The target is an M3 family oligoendopeptidase from Nitrosopumilaceae, possibly a single domain of it: MADITSEDRERIKLLTLISSSKHEFDKLSLEQLARLEELLKKKDYSHDKKADKSKTKFLKRINVRIYELTEGKGIWG

The starting binder is a nanobody: ELQLVESGGGLVQAGGSLTVSCAASGFTFRLYAMGWSRQAPGKERELVAGITYFENLYYADTVKGRFTISRDNAKNTLYLQMNSLKPEDTAMYYCARARVGRRRDSEPGFYWGQGTQVTVSG

Predicted structure:
Amino acid sequence: MADITSEDRERIKLLTLISSSKHEFDKLSLEQLARLEELLKKKDYSHDKKADKSKTKFLKRINVRIYELTEGKGIWG
Amino acid sequence: ELQLVESGGGLVQAGGSLTVSCAASGFTFRLYAMGWSRQAPGKERELVAGITYFENLYYADTVKGRFTISRDNAKNTLYLQMNSLKPEDTAMYYCARARVGRRRDSEPGFYWGQGTQVTVSG
């Protein structure tokens, strides 16, 4: 069975929005970033060392962007 | 739409404790930094506690060690546990959600609820 799940399609769609530029993470909403984080965490890439490395790299960048949106502007004053 | 509804305020003796709650709706609660502000008559609004998506905490110096903020993302509810209350803590307490993204002219950095009154008598 090689069917792609709805979560696979969603993850791929979100990843294609950021495929060409580091600034593409700026285009994702907070909701999209959090969803992509969830979907990447669910997907096991341990059998593919290159994909697993890319997953880790993407998760770090996602967390940096979430931090910028939610904390990095001195929201507490 | 976005709604923040505070509850649990009341009259309490100095030295006492009280928990206020905020029921949130109209947005994905767990994603947003949330906080509590307060405003006493004749005073400016003061942000007293905050909690982020990453669960990093903020407390104003005037409440450190006495107040505890927490959130229950499954219930879309924000809490403020207030201990060792003083008459100076008397205020209207407002649930706050941080704004994300670009801010328009004169917009505050937070969206607020209607508030719940906490009155501390000596």

The site combines a helical surface with a loop. The target offers nonpolar side chains at Leu30, Ala34, Ile66, Tyr67 and Leu69, acidic ones at Glu31, Glu37 and Glu71, and the broad ring of Trp76. All three nanobody binding loops, CDR1, CDR2 and CDR3, touch the site, with help from the framework.

The structures are generated by a model, and every effect on binding is predicted from them, not measured. Each variant is compared with the parent sequence, meaning the best design so far. Edits are always in the binder, and numbering runs sequentially along each chain instead of following an antibody scheme.

What does Y32V+A33I do in CDR1? Binder Tyr32 rests on target Leu30 and hydrogen-bonds to Glu31, while binder Ala33 lies against target Trp76. The variant is predicted to bind far worse, and no reliable bound arrangement emerges. Valine cannot make the hydrogen bond and isoleucine may crowd the tryptophan, so either edit could be responsible.

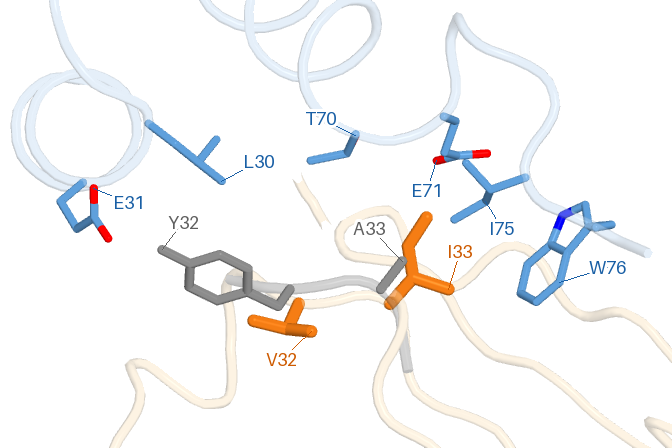
Y32V and A33I near target Leu30, Glu31 and Trp76, with old side chains gray, new ones orange and target residues blue. Throughout, dashed lines are the polar contacts of just the one model drawn; the text counts only contacts that most of the models share.

How does R30F+Y32W+M34W fare? Alongside Tyr32, it replaces binder Arg30, which grazes target Ala34 and Glu38, and binder Met34, which hardly reaches target Trp76. Predicted binding is far worse, and the nanobody cannot be placed with confidence. The large rings may distort CDR1, particularly at position 34, which usually faces the nanobody's core.

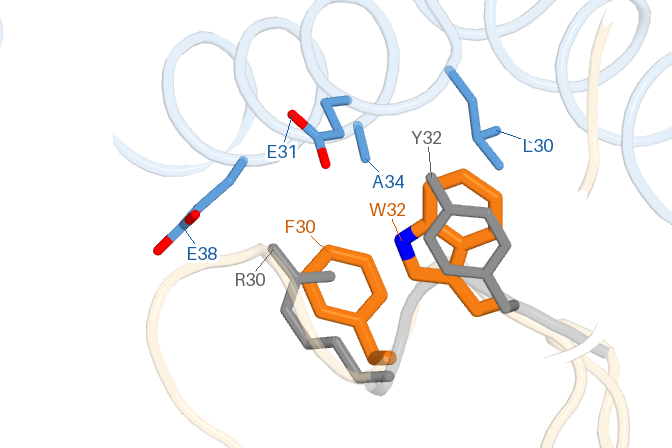
Y32W and R30F beside target Leu30, Glu31, Ala34 and Glu38.

What about Y32F+G50W+R99Y? Binder Tyr32 uses its hydroxyl to bond with target Glu31, binder Gly50 only brushes target Trp76, and binder Arg99 has no lasting contact. This variant is predicted to bind worse, with its position on the target uncertain. Losing the hydroxyl or putting a bulky ring in place of glycine could explain it, but the edits cannot be separated.

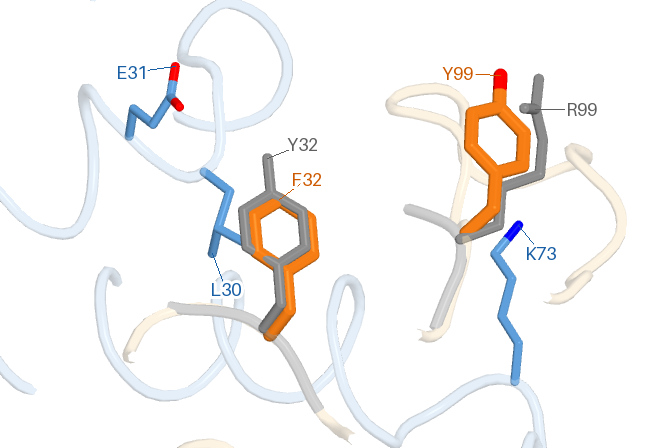
Y32F and R99Y with target Leu30, Glu31 and Lys73.

What follows from L31I+R102D? Binder Leu31 in CDR1 sits against target Leu30, Glu31 and Ala34, while Arg102 in CDR3 has no regular partner. The pair is predicted to bind better and is carried forward as the parent sequence.

Ile31 contacts target Leu30, Ala34 and Ile66. Nearby, the backbone of binder Thr28 gains a hydrogen bond to target Glu31, and binder Arg30 gains one to the target's Ala34 backbone, plus a salt bridge with Glu37. Isoleucine's branching may seat CDR1 better on this nonpolar patch. Asp102 makes no steady contact, though its charge could still contribute.

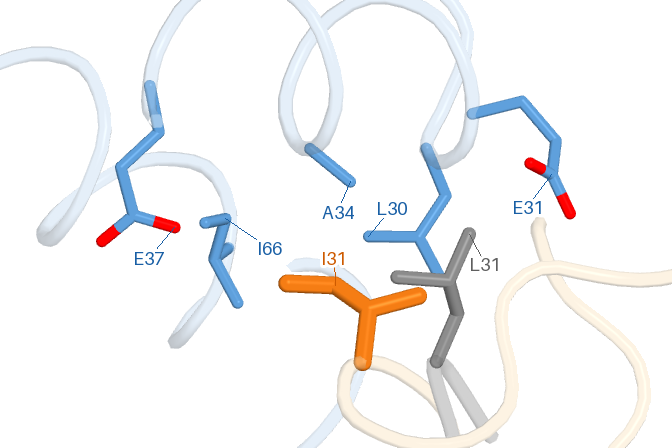
L31I among target Leu30, Glu31, Ala34, Glu37 and Ile66.

How does A33P compare, given that binder Ala33 leans only on target Trp76? It is predicted to bind better, so proline enters the parent sequence. Its ring reaches target Thr70 and Ile75 as well as Trp76. Binder Tyr53 gains a hydrogen bond to target Asn63, while binder Phe54 and Val100 lose their packing on target Glu71 and Leu69, respectively. Broader contact and perhaps a stiffer loop seem to outweigh those losses.

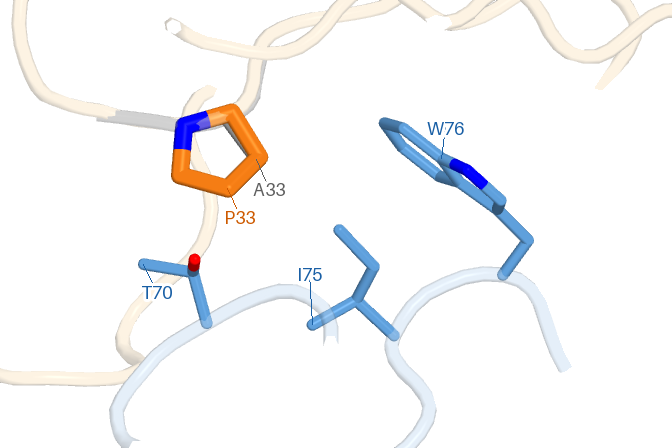
A33P next to target Thr70, Ile75 and Trp76.

What happens with F54R in CDR2? Binder Phe54 lies across target Asn63, Ile66 and Tyr67. Modelled binding gets worse. Arg54 hydrogen-bonds to target Asn63 and, through its backbone, to Glu71, but leaves Ile66 and Tyr67. The bonds from binder Arg30 to target Ala34 and from binder Tyr53 to target Glu37 also disappear. The new polar contacts apparently do not repay these losses.

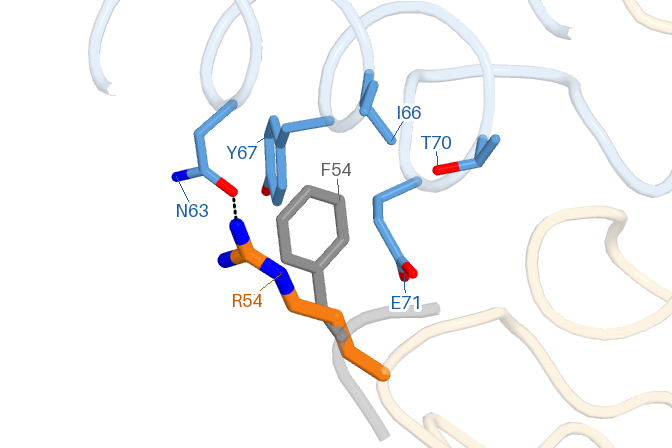
F54R with target Asn63, Ile66, Tyr67 and Glu71.

Where does R30Y+Y53R+R103G land? Binder Arg30 holds target Ala34 and Glu37, and binder Tyr53 bonds to target Glu37 and Asn63 while touching Ile66. In CDR3, Arg103 bonds to the target backbone from Asp26 to Leu28, close to the like-charged Arg65. The combination is predicted to bind worse.

Tyr30 offers target Glu37 only a hydrogen bond. Arg53 forms a salt bridge with that glutamate but sits near the positive target Lys41, and Gly103 merely skims target Ser29. Repulsion and lost contacts may both contribute.

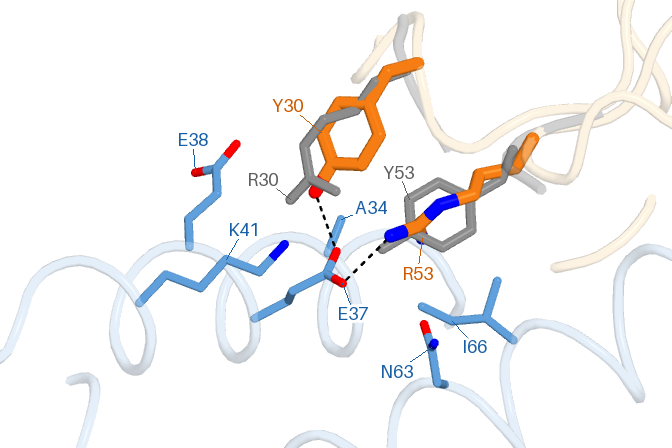
Y53R and R30Y around target Ala34, Glu37, Lys41, Asn63 and Ile66.

What is the effect of I51L, at a CDR2 residue that scarcely meets target Trp76? Predicted binding is essentially unchanged, and the parent sequence keeps isoleucine. Leucine's contact is just as marginal, which probably explains why this conservative swap matters so little.

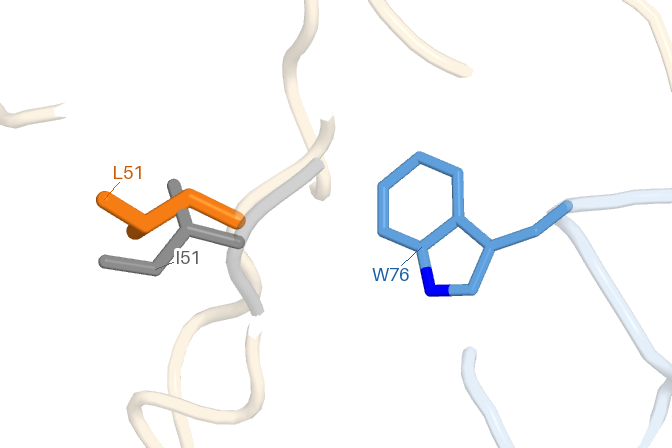
I51L and target Trp76.

How does P33A+G101R+R103S turn out? Binder Pro33 touches target Thr70, Ile75 and Trp76. In CDR3, Gly101 lies at the edge of target Leu30 and Leu69, and Arg103 holds the target backbone near Arg65. The variant is predicted to bind better and becomes the parent sequence.

The nanobody shifts on the target. Ala33 retains only Trp76, and Ser103 has no steady partner. Arg101, however, lies against target Leu69 and Ile75, pairs backbone to backbone with Leu69, and bonds to the Glu71 backbone. Binder Ala98 gains target Ile75 and Trp76, though some contacts elsewhere go, including binder Tyr53's bond to target Asn63. A closer fit of CDR3 plausibly drives the gain, but no single edit can be credited.

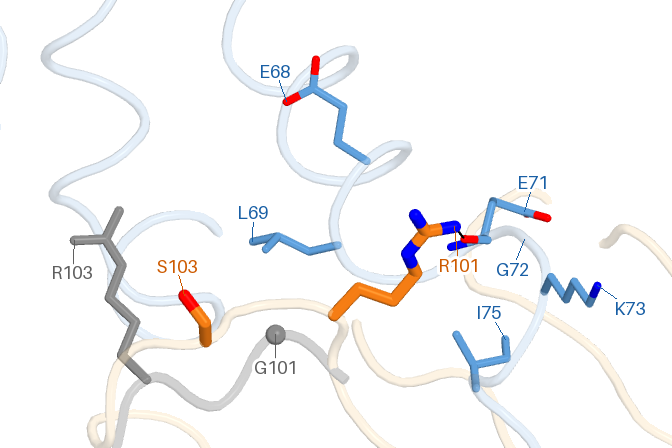
G101R and R103S near target Leu69, Glu71 and Ile75, with the old binder laid onto the new pose.

What comes of N56E+R104S? Asn56 in CDR2 hydrogen-bonds to target Glu71, and Arg104 in CDR3 bonds to the target's Asp26 backbone, near Arg65. The prediction is for worse binding. Glu56 puts a negative charge beside Glu71, and Ser104 loses touch with the target. Trading a hydrogen bond for repulsion is a likely cost, and the lost backbone bond may add to it.

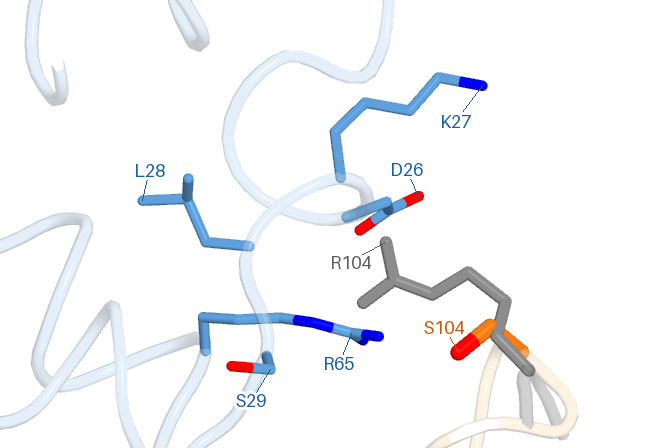
R104S near target Asp26, Lys27 and Arg65.

And Y53I, where the binder's tyrosine bonds to target Glu37 and rests on Ile66? This edit is predicted to make binding worse. Ile53 touches target Thr70 instead, while binder Thr28 loses its backbone bond to target Glu31 and binder Arg30 lets go of target Ala34 and Glu37. This suggests that the tyrosine also helps hold neighboring CDR1 in place.

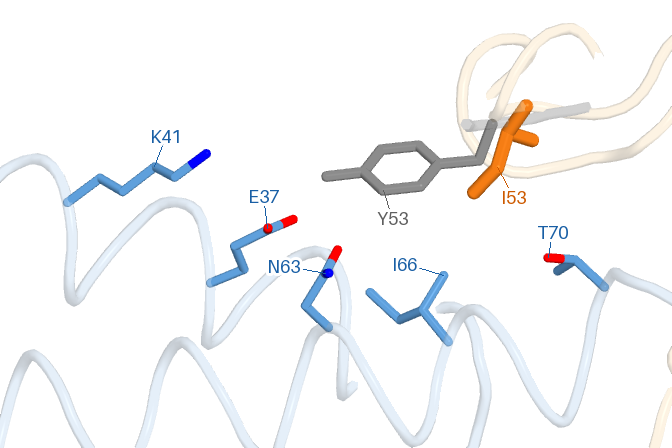
Y53I with target Glu37, Ile66 and Thr70.

What does I31G+F54Y bring? Binder Ile31 covers target Leu30, Ala34 and Ile66, and binder Phe54 spans target Asn63, Ile66, Tyr67 and Glu71. Binding is predicted to be far worse, with no dependable picture of the complex. Glycine removes a nonpolar anchor and may loosen CDR1, although the added hydroxyl at position 54 could also interfere.

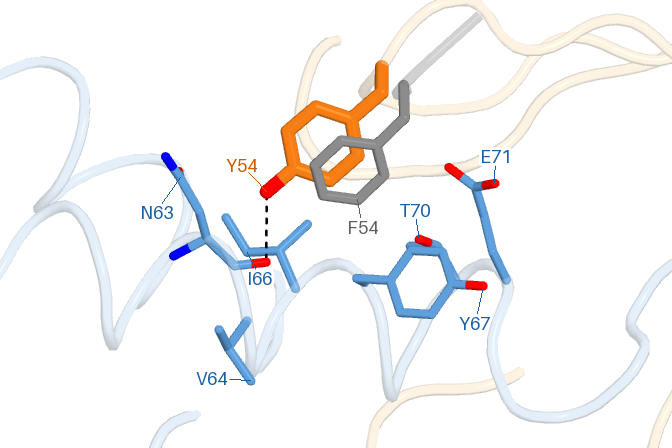
F54Y against target Asn63, Ile66, Tyr67 and Glu71.

How about I31V+R99Y+R104W? Besides Ile31 on its nonpolar patch, this changes binder Arg99, which now touches target Gly74 and Ile75 and pairs with the Ile75 backbone, and binder Arg104, bonded to target Asp26. The variant is expected to bind worse. Val31 falls short of target Ile66, Tyr99 only grazes target Leu69, and Trp104 finds no stable partner. Every edited position gives up contact, so the cost may be shared.

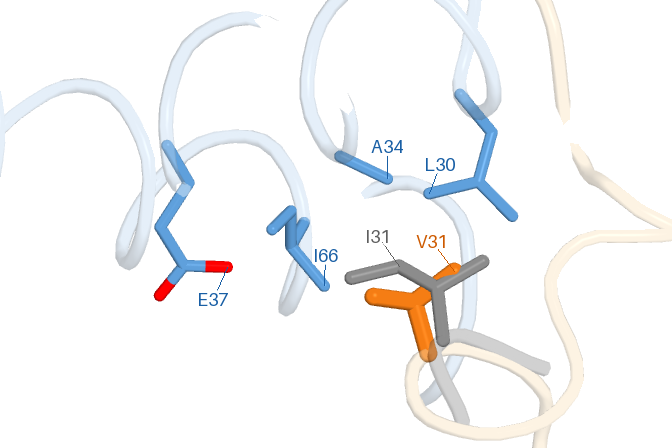
I31V beside target Leu30, Ala34 and Ile66.

What results from T52Y+A98D+V100S? Thr52 in CDR2 hydrogen-bonds to target Glu71. In CDR3, Ala98 meets target Ile75 and Trp76, and Val100 meets target Leu30 and Leu69. Computed binding is far worse, and the bound orientation is unresolved. Tyrosine may be too large for its space, while aspartate and serine are probably poor partners for nonpolar surfaces.

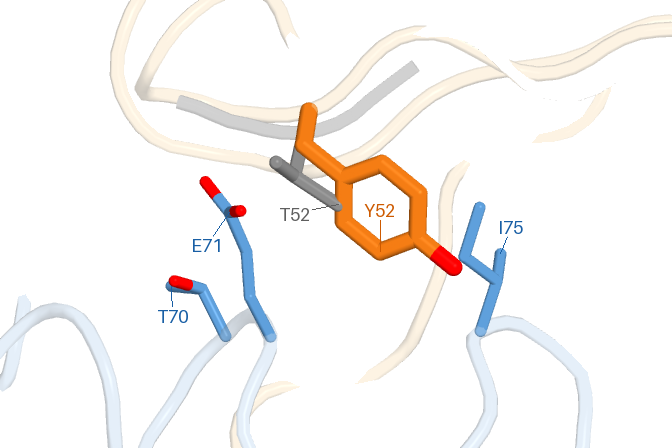
T52Y near target Thr70, Glu71 and Ile75.

What does R30I do by itself? Binder Arg30 bonds to the target's Ala34 backbone and forms a salt bridge with Glu37. With isoleucine, the nanobody is predicted to bind worse. Ile30 makes no lasting contact, and binder Arg104 loses its bond to target Asp26. The position seems to benefit from arginine's reach and positive charge.

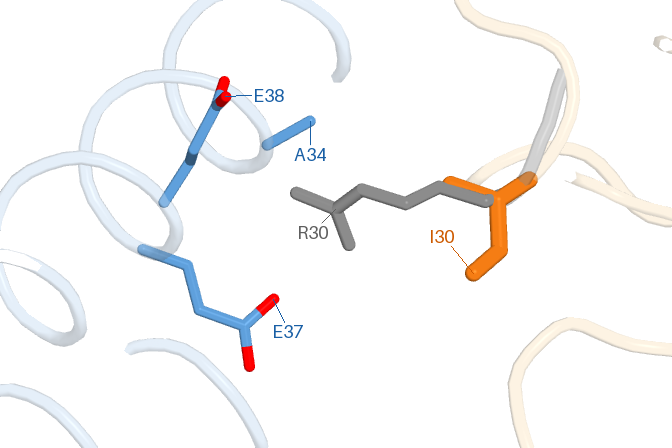
R30I with target Ala34, Glu37 and Glu38.

How does F27K+I31R perform? In CDR1, Phe27 makes only glancing contact with target Glu31, while Ile31 sits on target Leu30, Ala34 and Ile66. Far worse binding is predicted, and no convincing complex forms in the model. Arginine would bring charge onto a nonpolar patch, and lysine may remove support that Phe27 gives the loop from within.

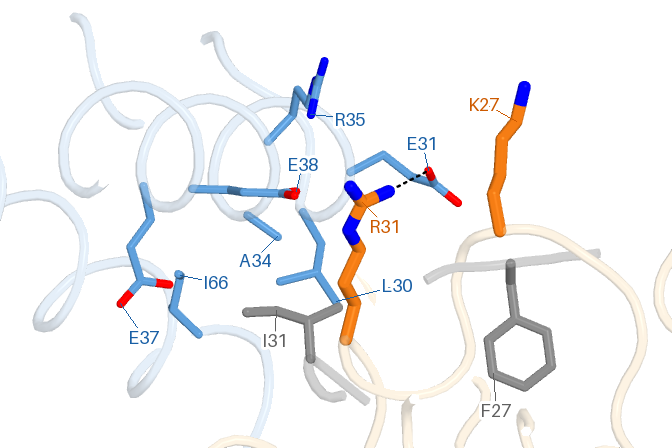
I31R and F27K around target Leu30, Glu31, Ala34 and Ile66.

What about I31M+G35V, which changes Ile31 on that same patch along with binder Gly35, just within reach of target Trp76? This variant is predicted to bind far worse. Yet Met31 keeps the same partners and Val35 now presses against Trp76, so the contacts do not explain the size of the drop. Strain from replacing glycine, or methionine's greater flexibility, might be involved.

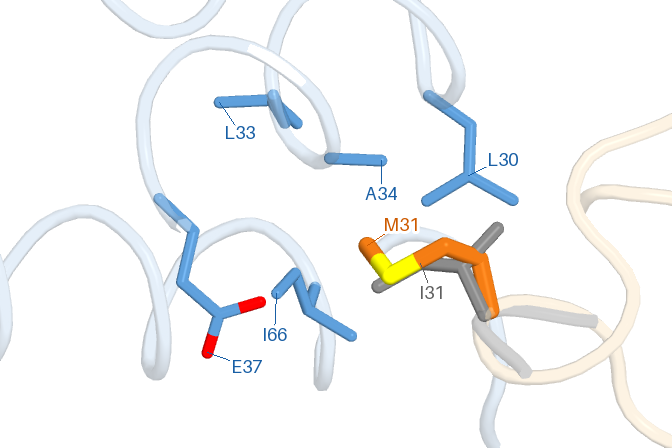
I31M among target Leu30, Leu33, Ala34 and Ile66.

Where does F27I+F54M stand? Binder Phe27 brushes target Glu31, and binder Phe54 covers target Asn63, Ile66, Tyr67 and Glu71. The pair is predicted to bind worse. Ile27 remains peripheral. Met54 keeps Tyr67 and Glu71, adding a bond from its backbone to the latter, but gives up Asn63 and Ile66. Although binder Tyr53 picks up Asn63, a flexible chain may cover this helix less well than a ring. An effect of Ile27 on loop shape is also possible.

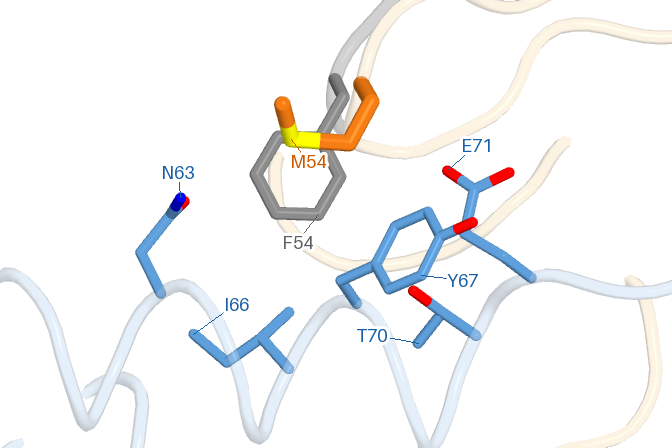
F54M with target Asn63, Ile66, Tyr67 and Glu71.

The best design overall carries L31I+G101R+R102D+R103S, with position 33 back at alanine. It is predicted to bind far better than the start, and its modelled interface is of moderate confidence.

Its sequence is: ELQLVESGGGLVQAGGSLTVSCAASGFTFRIYAMGWSRQAPGKERELVAGITYFENLYYADTVKGRFTISRDNAKNTLYLQMNSLKPEDTAMYYCARARVRDSRDSEPGFYWGQGTQVTVSG

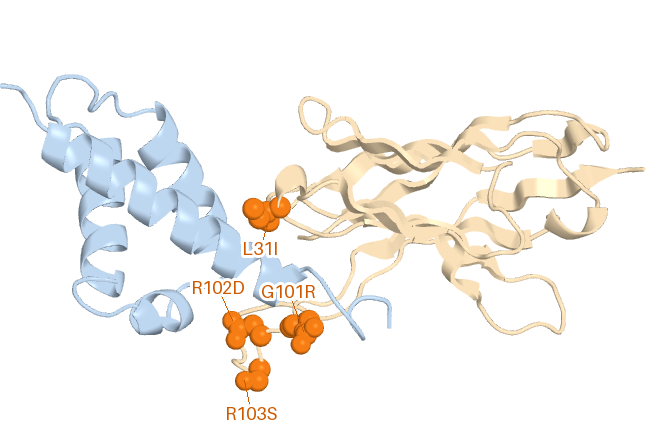
The whole final complex, with the target pale blue, the binder pale orange and side chains that differ from the start as orange spheres.

Against this target, the predictions favor close nonpolar packing bordered by partners for the glutamates. In CDR1, that means branched Ile31 on target Leu30, Ala34 and Ile66, a long, positive Arg30 for target Glu37, and Tyr32 bonding to target Glu31. Binder position 33 accommodates compact alanine or proline against target Trp76. In CDR2, they favor Tyr53 for target Glu37 and Ile66, aromatic Phe54 along the helix, and small, neutral hydrogen-bonding residues, Thr52 and Asn56, beside target Glu71.

In CDR3, the favored arrangement has Ala98, Arg99, Val100 and Arg101 covering target Leu30, Leu69, Ile75 and Trp76, secured by backbone hydrogen bonds, though the evidence here comes from combined edits. Binder Leu47, Tyr58 and Phe110 complete the packing around Trp76 but remain untested.

The predictions weigh against removing the rings at binder positions 53 and 54 or the charge at 30. Less certainly, because the edits come in groups, they also discourage a smaller or charged residue at 31, an acid facing target Glu71, polar residues at 98 and 100, and added bulk at binder Gly35, Gly50 or Thr52.